The target is the mitochondrial coenzyme Q-binding protein coq10 from Schizosaccharomyces pombe.

Target sequence: MAFRCTLRRLECYRASRLMPYKPSFLFSLISNVNEYERFVPFCQKSKVTEYDPKTGYPTKADLTVGFKGLCETFDSKVVCDPVALTVLADASHHRLFRRLKTHWSIEEASRGRVRVDLEVDFEFASKLHGMMSKFVGSSVASEIIQGFVQQAKIKHKLESENEK

Starting minibinder: PLSPDERERQYRLLKRAGLIVMRMLVNPNVSFAEKKRLLRRAVDDLSPDVRRLFLRAFDEHLAQVRAQGGDLSDEDKRQIDMARRVIREVLAE

Computed backbone of the complex, before any changes:
């Protein structure tokens, strides 16, 4: 459920989905930032630029978000925690945003279901951009997690066919 | 031809892209002529009624931001006014 803040530049959006896949499978998808372009709306390119050599998980990534030649690239620090099953991305030094963080988490739920949570937390650097953002509404986290659900279905089907 | 569902999907896509487009339109480093060119490109493959709806929605939203933004800088106000003129010129085409 989206959470609205009274500050004009500060926004915090949340979405959750219950999913019928193993936590490790879901974590492998969330930590594979190179493939975010397959499911993040308007993401034209996603590229991991640094990996932790000990763990192999991403530590920095570039995401290019755009529409019809109008593009912005966000450089993020990435923290993947395979024990807590979380992925945090932090692009808080971008000129459009004073703060931009995304946080994925995976928790086992009852009856063999797994809950995937996404939180998008941002503050625009400009009052103008904050006021203009009301045009889009509050669906960003829901749209991202819905794209993830479709990606998980695709990847799970391929994995099941290979286990034959 | 566009069904009502396809028309609604096209409109929703553009509404979600709207912040990207509006950011370009209020960018003081993009000339008036270049703003027109980029806006035409953003809407060039839309059906005529979706294009008109989208451009009118942009103009109306910027008018609202202008009216409610008493604490915006003079430069921001000028860029909103310029962006609205760009939108209206493309709409008239």
């Amino acid at each position: 459920m989206a959470f609205r803040c009274t500050l004009r530049r500060l926004e915090c959006y949340r979405a959750s989905r219950l999913m019928p896949y193993k936590p490790s499978f879901l974590f492998s998808l969330i930590s594979n930032v190179n493939e975010y372009e397959r499911f993040v709306p308007f993401c034209q390119k996603s590229k991991v630029t640094e990996y932790d050599p000990k763990t192999g998980y991403p530590t920095k990534a570039d995401l290019t978000v755009g529409f019809k030649g109008l593009c912005e690239t966000f450089d993020s620090k990435v923290v993947c925690d395979p024990v807590a099953l979380t992925v945090l991305a932090d692009a808080s030094h971008h000129r459009l945003f004073r703060r931009l963080k995304t946080h994925w988490s995976i928790e086992e739920a009852s009856r063999g279901r797994v809950r995937v949570d996404l939180e998008v937390d941002f503050e625009f650097a400009s009052k103008l951009h904050g006021m203009m953002s009301k045009f889009v509404g509050s669906s960003v986290a829901s749209e991202i997690i819905q794209g993830f659900v479709q990606q998980a279905k695709i990847k799970h089907k391929l994995e099941s066919e290979n286990e034959k | 031809p566009l069904s009502p569902d396809e028309r609604e999907r096209q409109y929703r896509l553009l509404k979600r892209a709207g912040l990207i487009v509006m950011r370009m339109l209020v960018n003081p480093n993009v000339s008036f002529a270049e703003k027109k060119r980029l806006l035409r490109r953003a809407v060039d493959d839309l059906s005529p009624d979706v294009r008109r709806l989208f451009l009118r929605a942009f103009d109306e939203h910027l008018a609202q931001v202008r009216a409610q933004g008493g604490d915006l800088s003079d430069e921001d106000k000028r860029q909103i006014d310029m962006a609205r003129r760009v939108i209206r010129e493309v709409l008239a085409e």

All structures and outcomes here are computed predictions, with no experiment to confirm them.

## Round 1: M22V/L72V

Does M22V/L72V tend to improve or spoil binding?

Result: It spoils predicted binding badly. In the starting binder, M22 on helix 1 rests against target F135, and loop residue L72 against target K127 and L128. With two shorter valines, the binder has no reliable placement. Lost nonpolar contact is a plausible cause, at either position or both. The starting design remains the incumbent, the best so far.

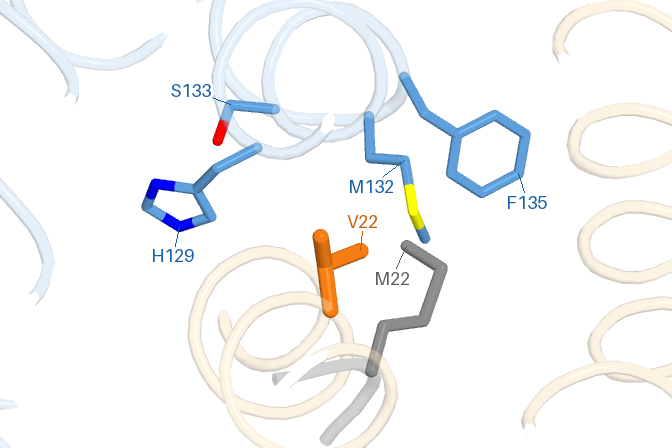
M22V, with the old side chain in gray, the new in orange, and target H129, M132, S133 and F135 in blue. Only one of the repeated predictions is pictured each time, with dashes for its possible hydrogen bonds; the text follows the consensus of the predictions, so the two can differ.

## Round 2: A42M

Is A42M a neutral change as far as binding goes?

Result: Yes, it is predicted to be about neutral. On binder helix 2, A42 only grazes target F67 and K68. Methionine reaches both, plus target L70, and adds a backbone hydrogen bond to K68. However, binder V21 and L38 lose their contacts with the same patch, which may cancel the gain. Alanine stays.

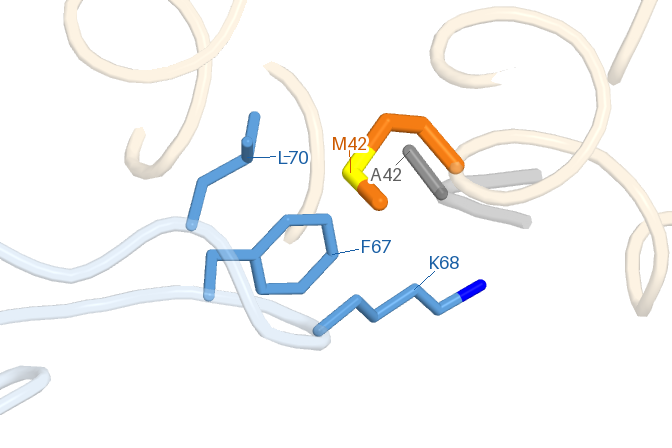
A42M beside target F67, K68 and L70.

## Round 3: A42W

How does A42W compare with the incumbent?

Result: It probably underperforms by a wide margin. Where alanine sits at the edge of target F67 and K68, tryptophan leaves the binder without a dependable pose. The site apparently accommodates a flexible methionine but not a large, rigid ring system.

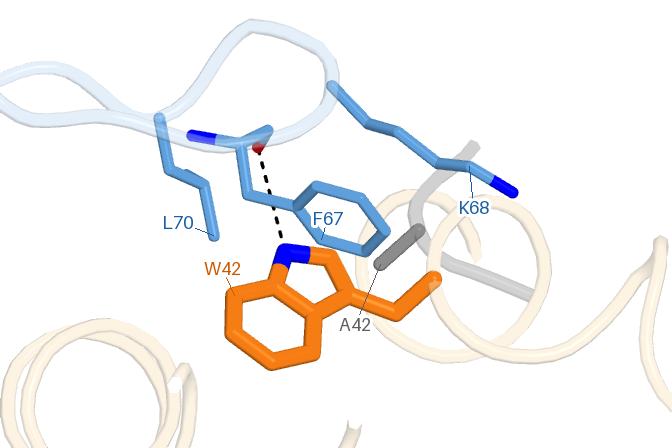
A42W with target F67, K68 and L70.

## Round 4: L19F/R23V

Should we expect L19F/R23V to boost binding?

Result: No, expect a decline. On binder helix 1, L19 contacts target F124, M132 and S133, while R23 lies against target L96. The variant's placement is too uncertain to read new contacts from, so the effect of the larger ring cannot be separated from that of losing arginine's long reach.

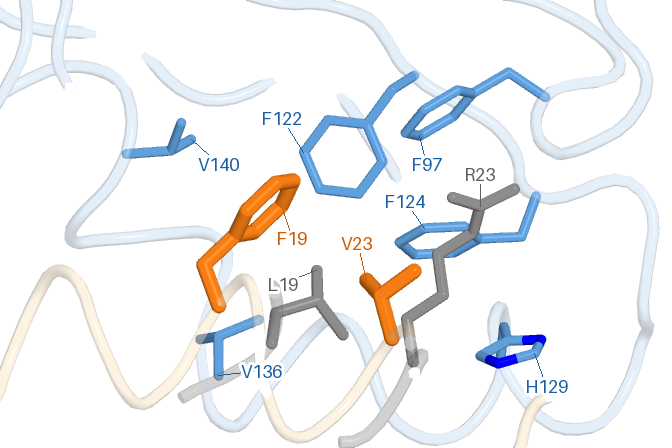
L19F/R23V, with the old binder laid onto the new pose, among target F97, F122, F124, H129, V136 and V140.

## Round 5: V21Y

Does V21Y improve recognition of the target?

Result: No, predicted recognition worsens. V21 on binder helix 1 sits against target F67, whereas tyrosine merely brushes F67 and L70. Other contacts shift too, and binder D44 loses its salt bridge to target K68. The bigger side chain may unsettle the fit while adding little packing of its own.

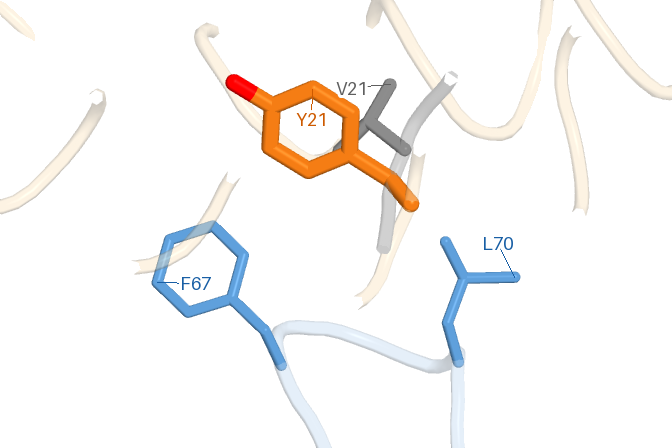
V21Y near target F67 and L70.

## Round 6: M24I/I80S

Is M24I/I80S likely to help or harm binding?

Result: It is predicted to do considerable harm. Binder M24 on helix 1 touches target L70, and I80 on helix 4 touches target L128. After the replacements, no convincing complex forms. Isoleucine branches close to the backbone and serine is small and polar, so either could disrupt a contact with leucine.

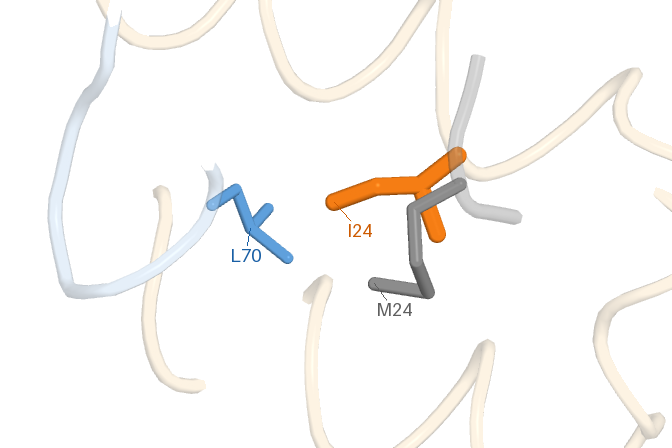
M24I with target L70.

## Round 7: L19H

Does L19H leave binding unchanged?

Result: No, it is predicted to be detrimental. Binder L19 nestles among target F124, M132 and S133, but with histidine the binder's position becomes uncertain. A polar ring probably suits these largely oily surroundings poorly, since burying its nitrogens without hydrogen-bond partners is costly.

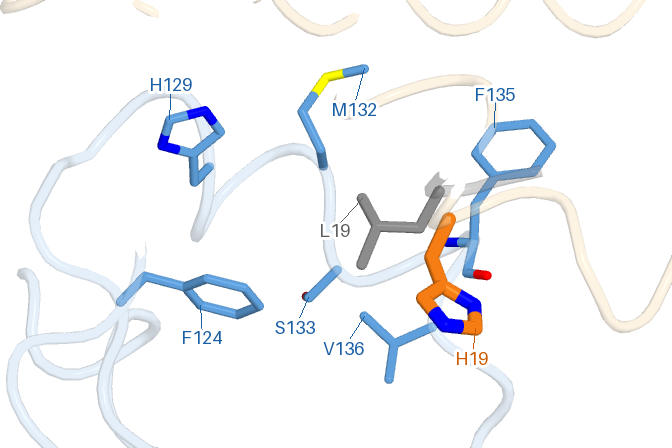
L19H among target F124, H129, M132, S133, F135 and V136.

## Round 8: V65F/D71I

How does V65F/D71I fare against the incumbent?

Result: It probably falls far behind. V65 on binder helix 3 meets target M131, and loop residue D71 forms a salt bridge with target K127. The variant has no trustworthy pose. Isoleucine cannot supply the charge pair, and phenylalanine may crowd the target helix, but neither effect is isolated.

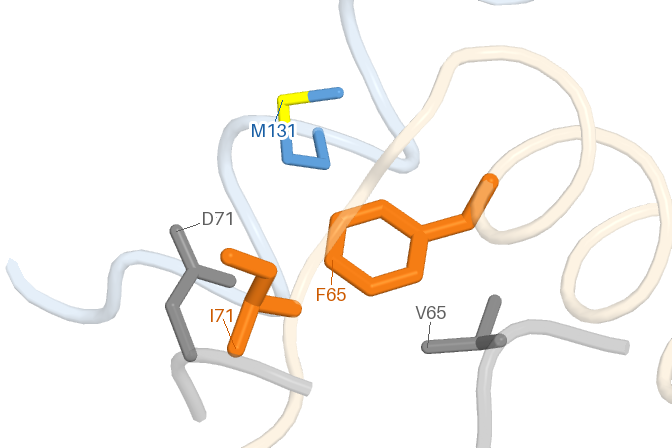
V65F/D71I and target M131, with the old binder laid onto the new pose.

## Round 9: R16I/R41Y

Is a boost in binding likely from R16I/R41Y?

Result: Yes, a large boost is predicted. On binder helix 1, R16 contacts target F42 and pairs with target E143. Isoleucine still touches both and adds target V136, S139 and V140, while binder R9 takes over the salt bridge. On helix 2, R41 hardly meets target K68, whereas tyrosine lies against it and makes a backbone hydrogen bond.

Removing positive charge from beside a nonpolar patch, or from beside a lysine, could each help, so the credit cannot be divided. This variant becomes the incumbent.

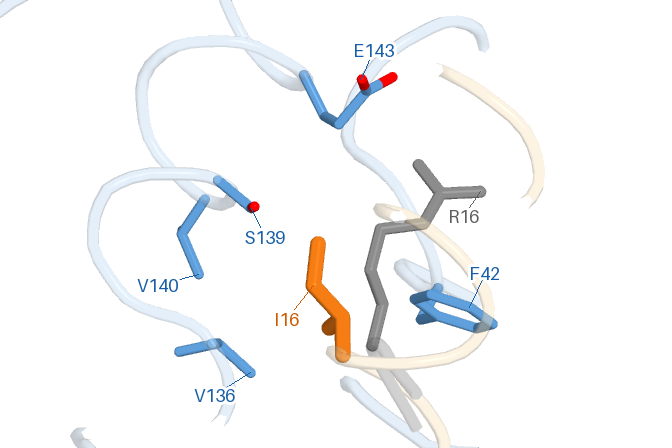
R16I among target F42, V136, S139, V140 and E143.

## Round 10: M22Y/V65L

Does M22Y/V65L confer better recognition?

Result: No, modelled recognition declines. Binder residue 22 trades target F135 for L128, H129 and M132, hydrogen bonding to the L128 backbone. Binder L65 touches target M131 and M132, just as valine does. Leaving F135 or adding bulk may cost more than the new contacts return.

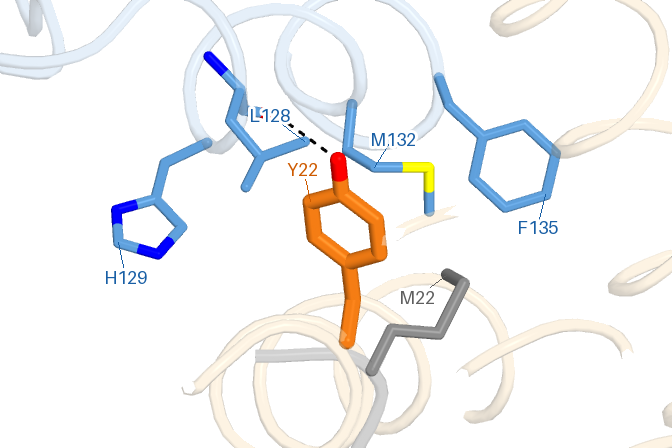
M22Y with target L128, H129, M132 and F135.

## Round 11: L13N/A57F

Is L13N/A57F neutral for binding?

Result: Yes, the prediction is essentially level. On binder helix 1, N13 keeps leucine's contacts with target F42 and E143, loses target P41 and gains a hydrogen bond to E143. Binder R9 loses its salt bridge there, perhaps offsetting that gain. On helix 3, F57 touches only target F135, as alanine does. Neither replacement is kept.

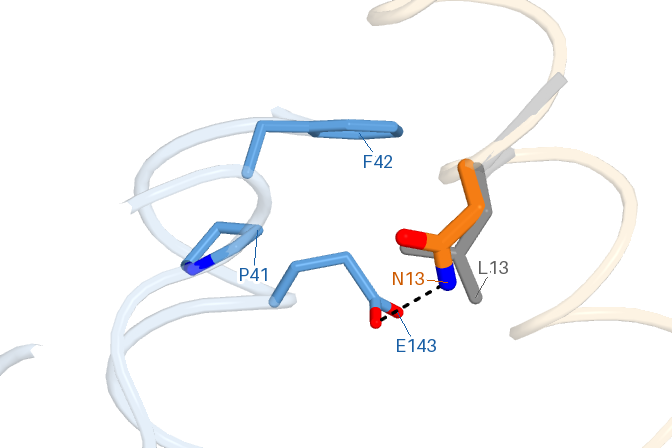
L13N beside target P41, F42 and E143.

## Round 12: Y41F/V65F

Where does Y41F/V65F stand relative to the incumbent?

Result: It is predicted to stand far below. Binder F41 preserves tyrosine's packing and backbone hydrogen bond with target K68. Binder F65 adds target L128 to M131 and M132, but binder R9, R12 and L13 each lose a contact. Bulk at position 65 is the likelier culprit, given rounds 8 and 10, although it has always come with a second replacement.

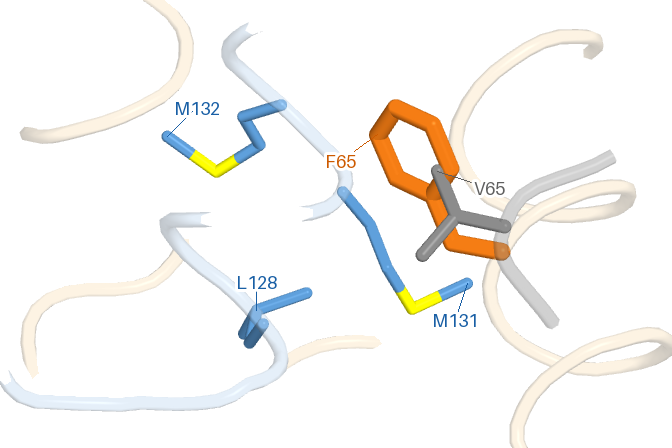
V65F with target L128, M131 and M132.

## Round 13: A17R/L19F

Should we expect stronger binding from A17R/L19F?

Result: Yes, a gain is predicted. On binder helix 1, R17 contacts target F42 and F67, as alanine does. F19 retains target M132, S133 and V136 and also reaches target F124, plausibly a favorable meeting of aromatic rings. The pair is carried forward.

L19F also appears in round 4, so that decline may stem from R23V or from the different surrounding sequence.

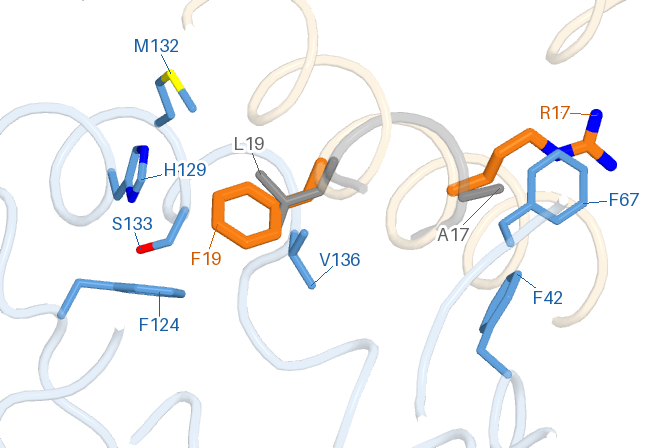
A17R/L19F with target F42, F67, F124, M132, S133 and V136.

## Round 14: F58M

Does the binder recognize its target better with F58M?

Result: Yes, predicted recognition improves. Both side chains at this helix 3 position contact target F135, and binder M22 now also reaches target M132. Flexible methionine may settle around the target's ring more easily, though the contacts alone do not establish why. F58M joins the incumbent.

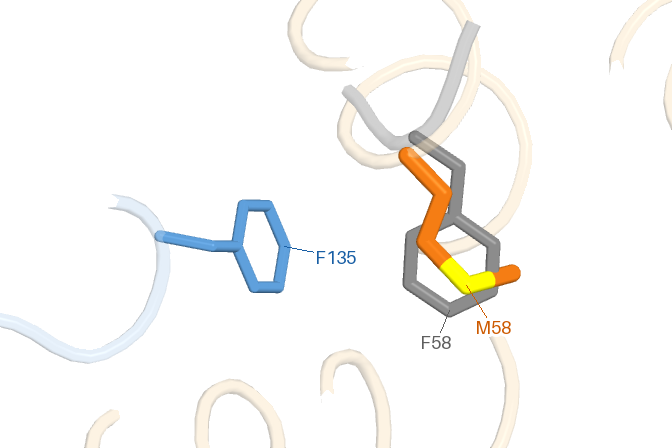
F58M beside target F135.

## Round 15: H61F

Does H61F tend to strengthen or weaken binding?

Result: It is predicted to do neither. H61 on binder helix 3 lies against target M132, K134 and F135 and hydrogen bonds to the backbones of M132 and F135. Phenylalanine keeps the packing without those bonds, suggesting they are dispensable or offset by new polar contacts elsewhere. Histidine stays.

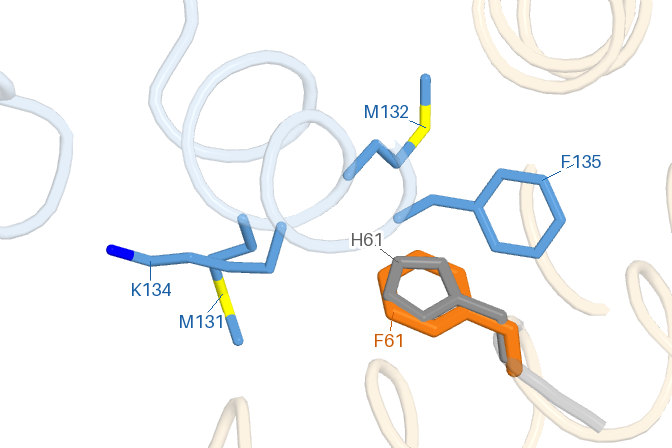
H61F with target M131, M132, K134 and F135.

## Round 16: D44P/H61V

As far as binding goes, is D44P/H61V neutral?

Result: Yes, computed binding is about the same. Proline at binder loop position 44 gives up the salt bridge to target K68, and V61 retains only target F135 among histidine's partners. These losses do not explain a level outcome, but they suggest that neither original side chain is essential. The incumbent stands.

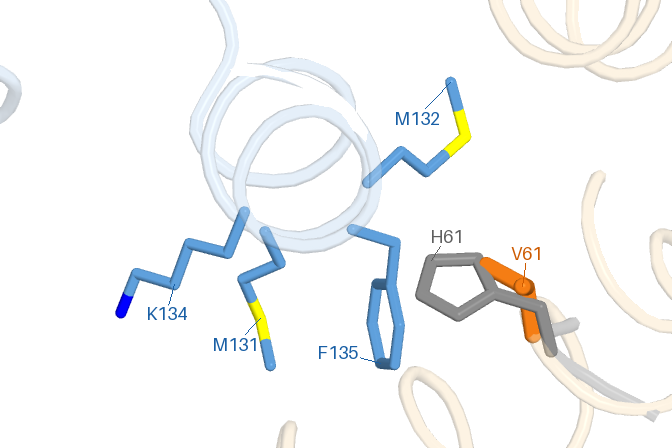
H61V with target M131, M132, K134 and F135.

## Round 17: L13E/G69L

How does L13E/G69L measure up to the incumbent?

Result: It probably underperforms. Binder E13 still touches target F42 but puts a negative charge near target E143. In a binder loop, G69 skims target M131, while leucine finds no lasting partner. Charge repulsion is a reasonable explanation, since uncharged asparagine is tolerated in round 11, though losing glycine's flexibility could also matter.

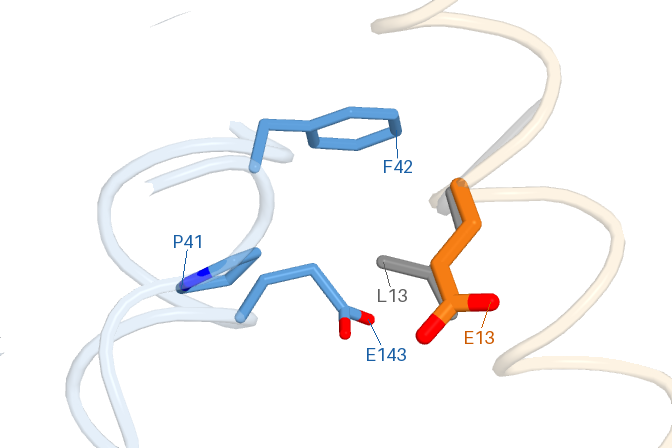
L13E near target P41, F42 and E143.

## Round 18: D44E

Can we expect D44E to boost binding?

Result: No, expect little change. Glutamate lengthens this binder loop side chain by one carbon and keeps the salt bridge to target K68, whose flexible side chain can presumably meet either acid. Aspartate stays.

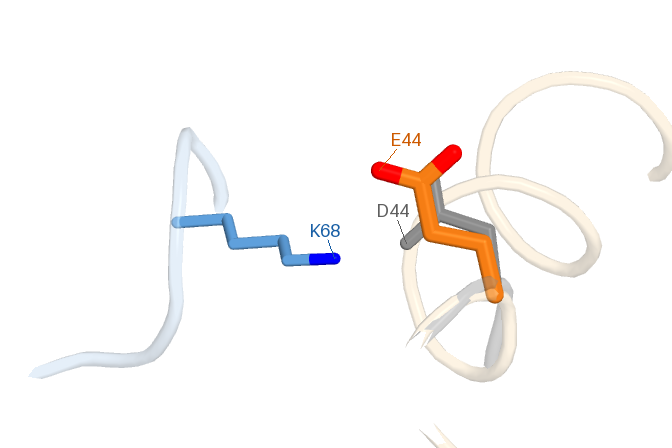
D44E beside target K68.

## Round 19: I16G/R17I

Does I16G/R17I confer improved recognition?

Result: No, predicted recognition is largely unaffected. Binder I16 contacts target F42, S139, V140 and E143, whereas glycine only grazes F42 and V136. Binder I17 keeps arginine's partners, target F42 and F67. The contacts do not explain the tie: isoleucine at 17 may compensate, or packing at 16 may matter less than it appears. Neither replacement is kept.

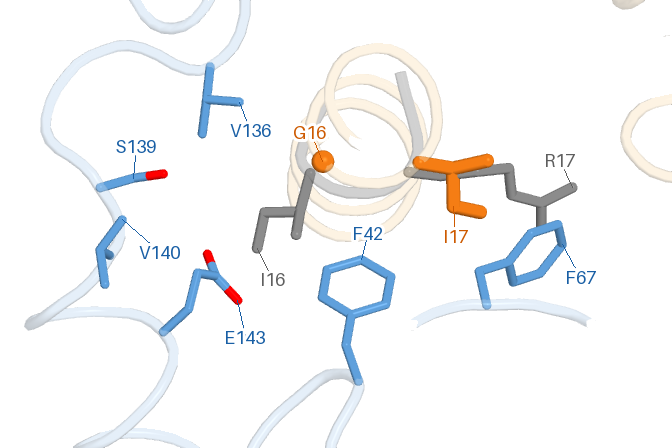
I16G/R17I with target F42, F67, V136, S139, V140 and E143.

## What this target wants

The best design overall comes from round 14. It carries R16I/A17R/L19F/R41Y/F58M, has a confidently modelled interface and is predicted to be far better than the start.

Final sequence: PLSPDERERQYRLLKIRGFIVMRMLVNPNVSFAEKKRLLRYAVDDLSPDVRRLFLRAMDEHLAQVRAQGGDLSDEDKRQIDMARRVIREVLAE

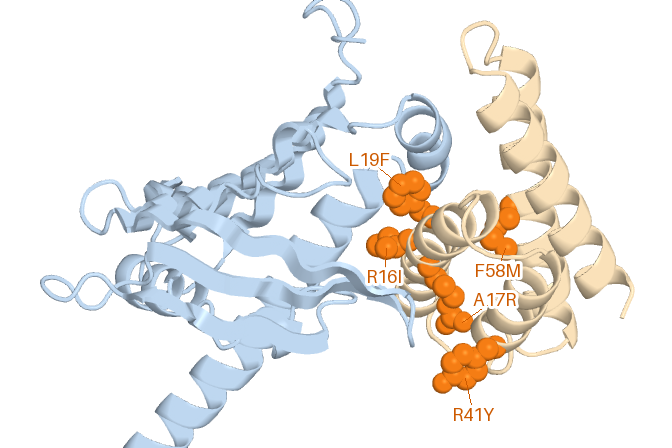
The final complex, with the target in pale blue, the binder in pale orange and the side chains that differ from the start as orange spheres.

The predictions favor a largely nonpolar binder face covering target F42, F67 and L70 and the helical stretch from L128 to V140. Binder helix 1 carries much of it, with I16, I20, methionines at 22 and 24, and aromatic F19 alongside R17. Helix 2 contributes tyrosine at 41 against target K68, and helix 3 a flexible methionine at 58 against target F135. Only F58M shows its benefit in isolation.

The predictions also favor keeping binder R23, a compact valine at 65, and L72 and I80 against target L128, although that evidence comes from paired replacements. Binder positions 44, 57 and 61 are more forgiving, and even glycine at 16 is tolerated alongside I17.

They argue against large rings at binder positions 21 and 42, histidine at 19, and probably extra bulk at 65 or an acid at 13 beside target E143. Overall, they favor side chains that match the local space and charge over ones that simply touch more of the target.